# Fitting a nanobody to an addiction module antidote protein

How can a binder cover greasy side chains while accommodating the charges beside them? The target, an addiction module antidote protein, poses this problem with helices and a short strand that mix aromatic, acidic and basic residues.

Target sequence: MTTKTTLFDAADYLDTPERQVAYITAALKSGDADFVRDALGLVARARGMADIAKKAGLNRESLYKALGETGNPEFGTVMRIVNALGLTLSARQAPSGPAPKRRRTA

Starting nanobody: QWQLVESGGGLVQAGGSLRLSCTASGFTISSYTTGWYRQTAGNEREWVAFIRDNGSTIYADSVKGRFTISRDNAKNTVYLQMNSLKPEDTAVYYCATHDGSFGGKSSWGQGTPVTVSS

Residues are numbered sequentially along each chain, not by an antibody scheme. All structures and binding effects here are computed, and only experiments could confirm them.

## K105L

What happens when a binder lysine in the CDR3 loop becomes leucine?

Prediction: The modelled interaction gets stronger. The starting nanobody has no reliable placement, whereas this design settles with L105 grazing target F8. So light a contact explains little, though losing a charge near an aromatic ring may help. This becomes the running best.

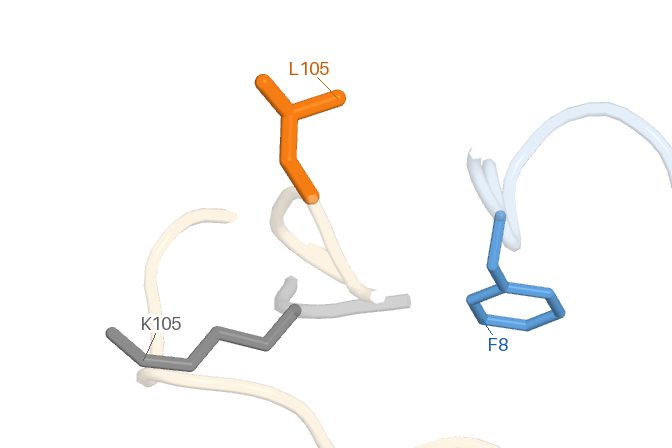
K105L beside target F8, with the old side chain gray, the new one orange and target residues blue. Each close-up shows one of several predicted models, with close polar atoms joined by dashes; the text counts only contacts that most of the models share.

## F102Y and L105K

What if CDR3 gains a hydroxyl at 102 and regains its lysine?

Prediction: The calculation disfavors the pair. In the running best, binder F102 lies against target G41, M49, Y64, L67 and G68, with a backbone hydrogen bond to target R45. The new design has no dependable pose, and undoing K105L could suffice to explain that.

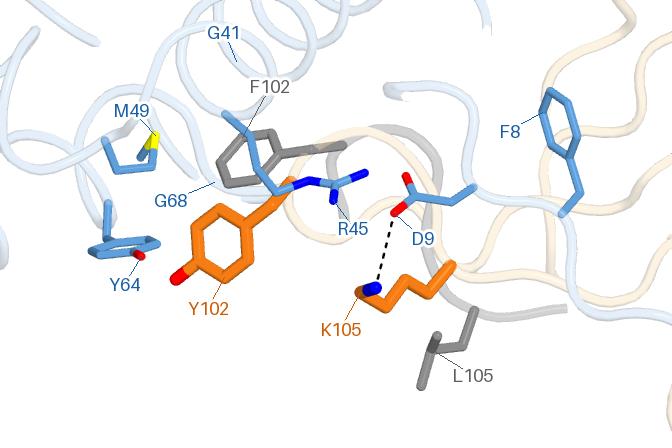
F102Y and L105K with target F8, M49 and Y64.

## S56A and F102P

How does alanine in CDR2 combine with proline in CDR3?

Prediction: The predicted effect is negative. Alanine cannot keep binder S56's hydrogen bond to target D32, and proline removes the aromatic ring at 102. The placement becomes uncertain, with neither edit separately accountable.

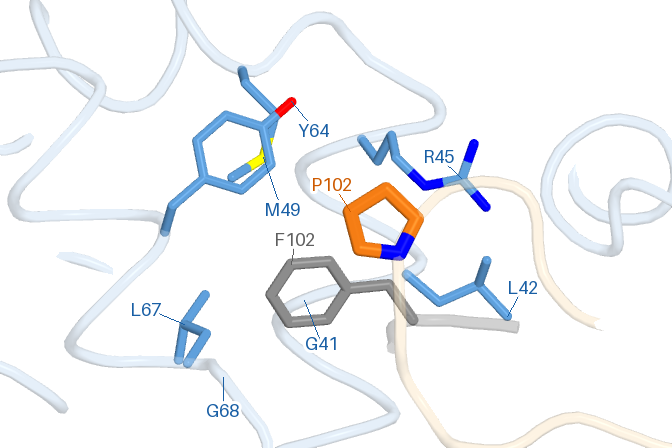
F102P laid onto the earlier pose, near target M49, Y64 and L67.

## N54K and F102H

What follows from lysine at 54 and histidine at 102?

Prediction: The modelled interaction gets weaker. Binder N54, in CDR2, hydrogen-bonds to target D32. Lysine could in principle pair with that acid, but no convincing pose emerges. Its length, or histidine's polarity on a largely nonpolar patch, may be responsible.

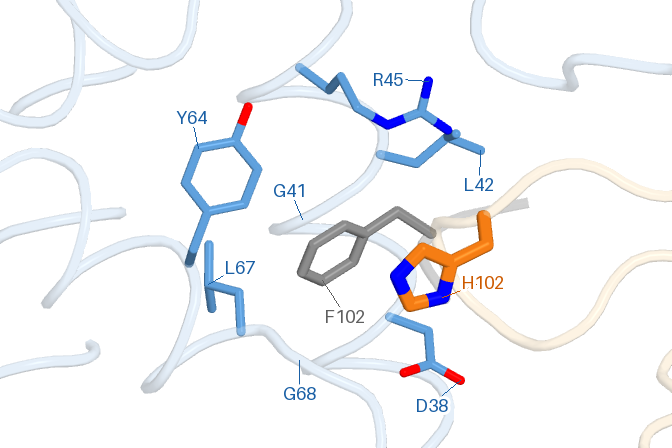
F102H among target L42, Y64 and L67.

## I58T and H98A

How do smaller side chains fare at 58 and 98?

Prediction: The modelled interface deteriorates sharply, leaving no settled pose. Binder I58, in CDR2, rests on target Y23, A26 and F35, a hydrophobic patch that threonine probably covers poorly. Binder H98 has no steady partner but might support CDR3's shape.

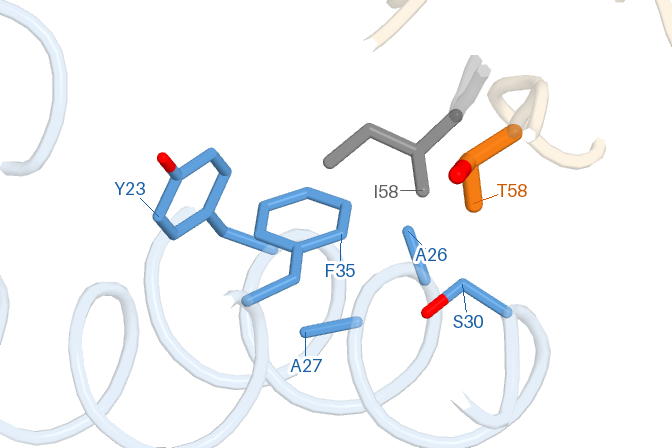
I58T facing target Y23, A26 and F35.

## G100W and S106I

What does extra hydrophobic bulk do in CDR3?

Prediction: This design is disfavored by the calculation. Binder G100 only skims target D38 and E69, while binder S106 brushes target T6 and F8. Their replacements cannot be placed reliably, so the contacts leave the cause open.

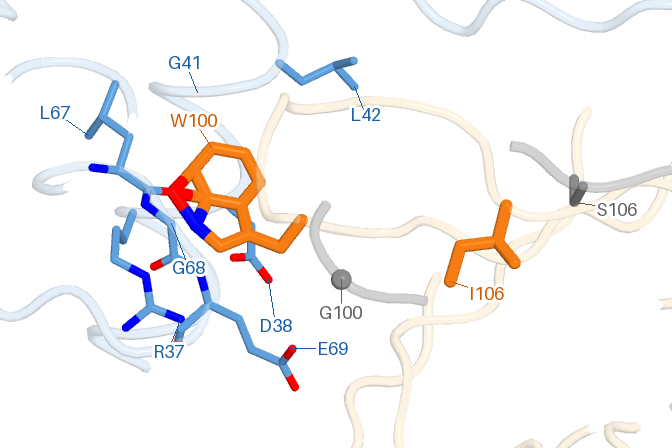
G100W and S106I, with target D38, L42 and E69.

## F102Y and S107G

What if tyrosine at 102 comes with glycine at 107?

Prediction: Computed binding weakens, and the pose is unresolved. Binder S107 has only glancing contact with target T5 and T6. Both F102Y designs lose ground, suggesting an awkward hydroxyl, although glycine could also loosen CDR3.

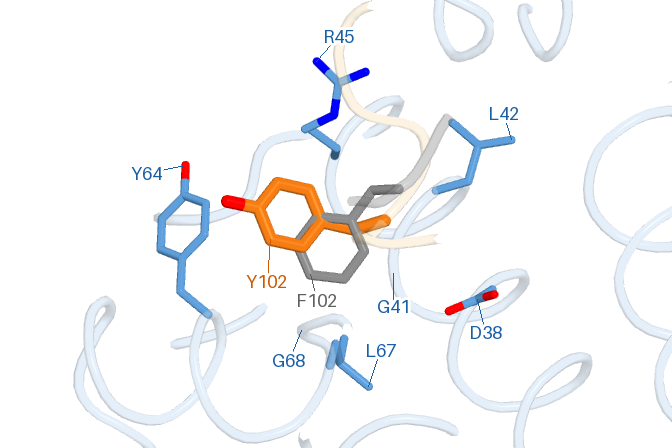
F102Y near target R45, Y64 and L67.

## I58L and S106F

How does an isomer at 58 combine with a ring at 106?

Prediction: The predicted effect is negative, with no trustworthy placement. Leucine branches differently and may fit target Y23, A26 and F35 less well. Alternatively, phenylalanine may crowd target T6 and F8, which serine just reaches.

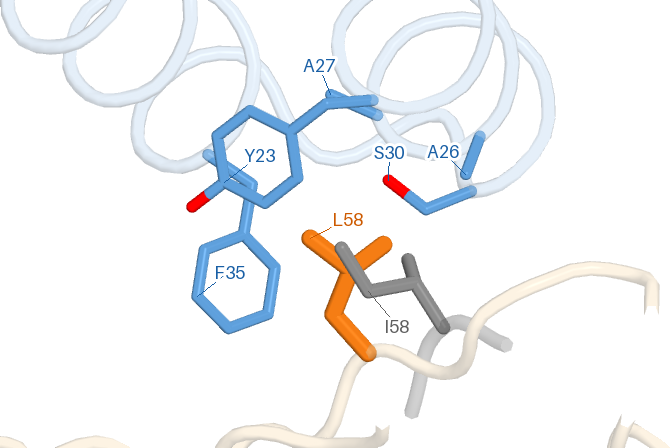
I58L beside target Y23, A26 and F35.

## G100F and F102P

What happens when CDR3 takes phenylalanine at 100 and proline at 102?

Prediction: The modelled interaction gets much stronger. Binder F100 presses against target D38, which glycine only grazed, while P102 keeps just Y64 from the old target patch. Binder L4 gains a backbone hydrogen bond to target T5.

There are apparent costs. Binder Y37 leaves target A10 and Y13, binder R45 loses its salt bridge to target D12, and binder E44 and R52 approach like charges, target D15 and R37 respectively. Since proline also appears in a disfavored design, the gain may depend on a stiffer loop presenting the new ring. Both edits join K105L in the running best.

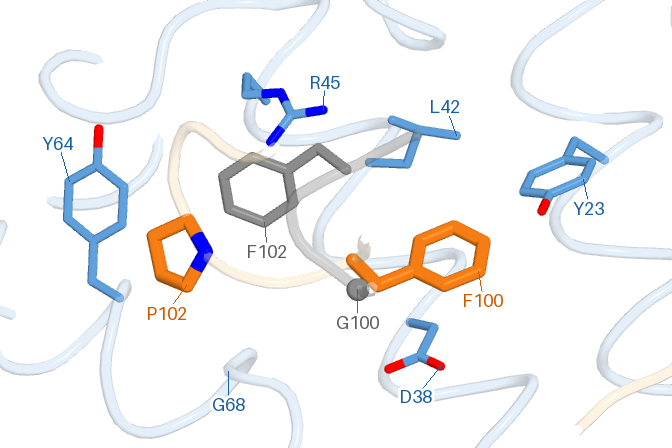
G100F and F102P near target D38 and Y64, with the old binder laid onto the new pose.

## T33K

What does a positive charge do at this CDR1 position?

Prediction: The calculation strongly disfavors it. Binder T33 sits against target F35, and with lysine no clear pose remains. This lone edit suggests that a long, charged side chain fits poorly against the ring, despite nearby target D38.

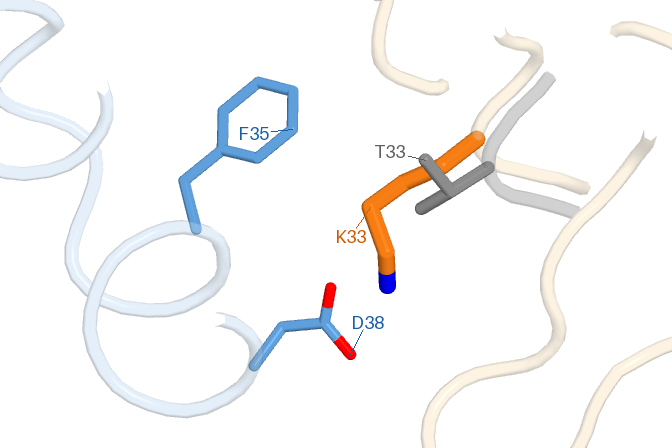
T33K with target F35 and D38.

## S56Y and S107Q

What if two binder serines grow larger?

Prediction: The modelled interface deteriorates greatly and loses its defined pose. Binder S56 nestles against target D32 and F35, hydrogen-bonding to the acid, so tyrosine may lack room. Glutamine may also disturb S107's light contact with target T5 through F8.

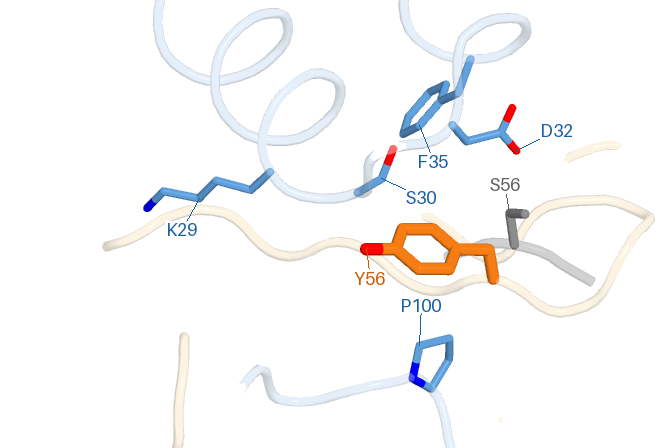
S56Y near target S30, D32 and F35.

## S56V and I58L

How do valine and leucine fare together in CDR2?

Prediction: The predicted effect is strongly negative, and placement is uncertain. Valine adds a branch beside target D32 and F35, while leucine reshapes the surface offered to target Y23, A26 and F35. I58L again accompanies a loss, without being isolated.

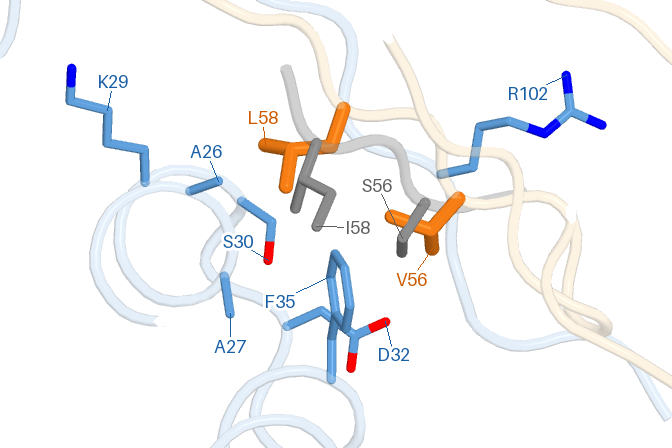
S56V and I58L with target A26, D32 and F35.

## S56N and F100N

What comes of asparagine at both 56 and 100?

Prediction: The modelled interaction gets far weaker, with no reliable pose. Removing the ring that covers target D38 is a plausible cause, as is fitting a larger side chain beside target D32 and F35.

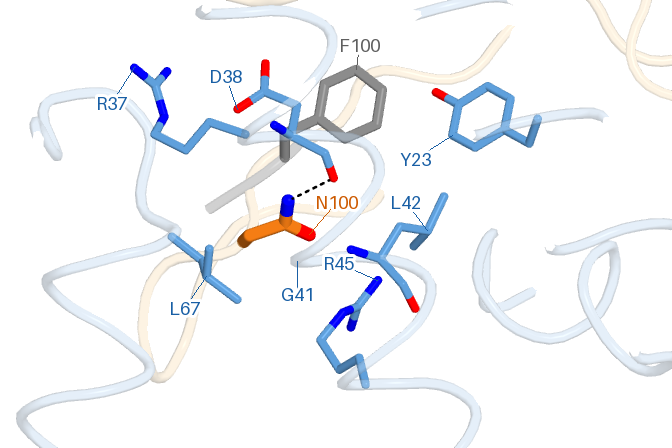
F100N among target Y23, D38 and L42.

## I29F and S56A

What if CDR1 gains a ring while position 56 shrinks?

Prediction: The modelled interface improves. Binder A56 still nestles against target D32 and F35, though serine's hydrogen bond disappears, as does binder G104's backbone hydrogen bond to target R45. Binder position 29 has no steady target contact before or after.

These contacts do not explain the gain, but the hydroxyl at 56 appears dispensable in this setting. Both edits enter the running best.

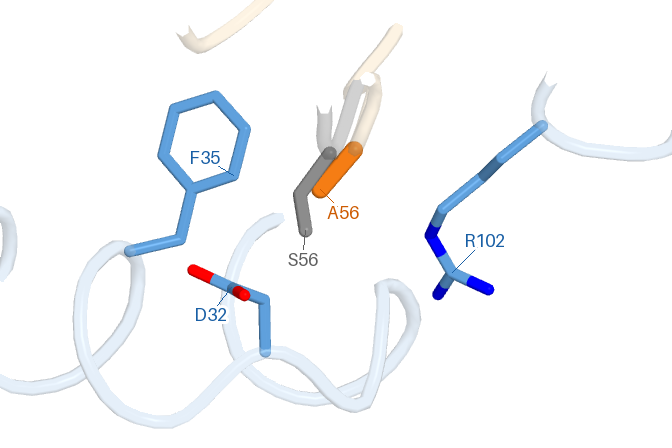
S56A beside target D32 and F35.

## D99H and S106I

How does CDR3 respond to histidine at 99 and isoleucine at 106?

Prediction: The pair is heavily disfavored by the calculation. Replacing binder D99 should ease repulsion from target E69, yet no credible pose results. In the running best, binder S106 lies against target F8 and their backbones share a hydrogen bond, an arrangement that bulkier isoleucine may disrupt.

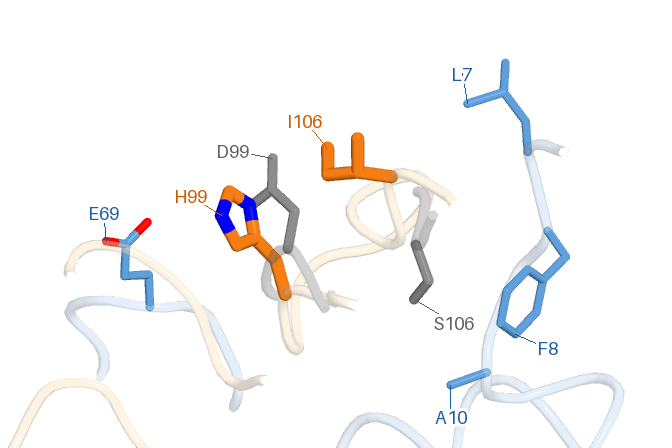
D99H and S106I with target F8 and E69.

## D99N and F100Y

What about an amide at 99 and a hydroxyl on the ring at 100?

Prediction: The modelled interaction gets much weaker. Binder N99 sheds the repulsion from target E69, Y100 stays against target D38 and hydrogen-bonds to target Y23, and binder H98 gains contact with target A10. However, backbone hydrogen bonds vanish between binder position 100 and target E69, and between binder L4 and target T5. Those losses may outweigh the gains, and the running best stands.

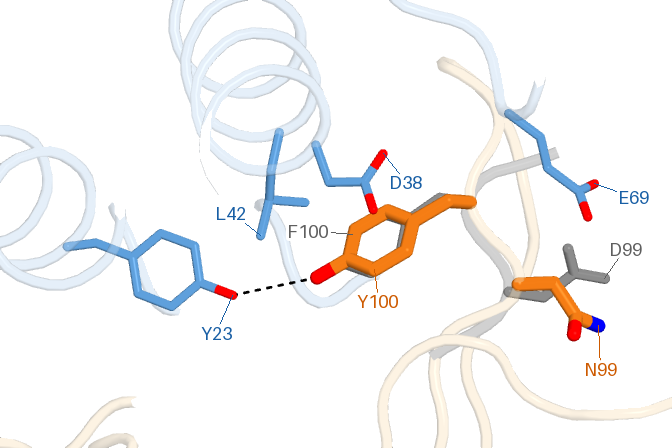
D99N and F100Y near target Y23, D38 and E69.

## K105L, G100F, F102P, I29F and S56A together

The best design overall carries these five edits. Its predicted binding is far stronger than the starting nanobody's, with moderate confidence in the interface.

Final nanobody: QWQLVESGGGLVQAGGSLRLSCTASGFTFSSYTTGWYRQTAGNEREWVAFIRDNGATIYADSVKGRFTISRDNAKNTVYLQMNSLKPEDTAVYYCATHDFSPGGLSSWGQGTPVTVSS

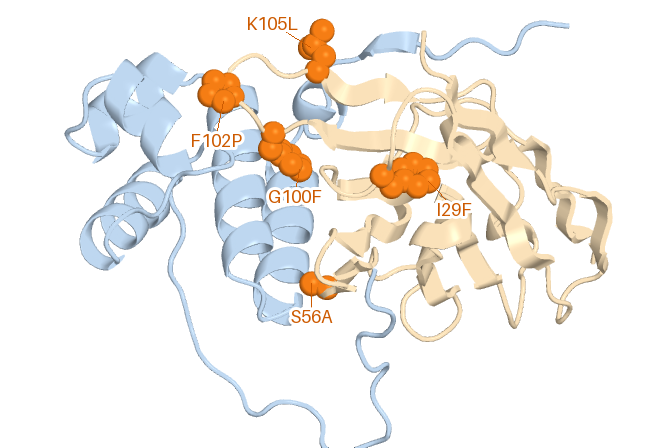
The final complex, with the target pale blue, the binder pale orange and side chains that differ from the start as orange spheres.

## What this target wants

The predictions favor close packing over target Y23, A26 and F35, supplied by binder T33, W47, F50, A56 and I58. They prefer compact side chains at 33 and 56 and retain isoleucine at 58. Alongside, binder R52 forms salt bridges with target D32, D34 and D38, and binder N54 hydrogen-bonds to D32.

In CDR3, the calculation favors phenylalanine at 100 together with proline at 102, and leucine over lysine at 105. Binder L4, S106 and W108 make backbone hydrogen bonds to target T5, T6 and F8 respectively.

The predictions argue against lysine at 33 and, less certainly because those edits come in pairs, against bulk at 56 or 106 and replacement of I58 or D99. They appear to reward preserved backbone pairing and a snug fit more than an extra side-chain hydrogen bond.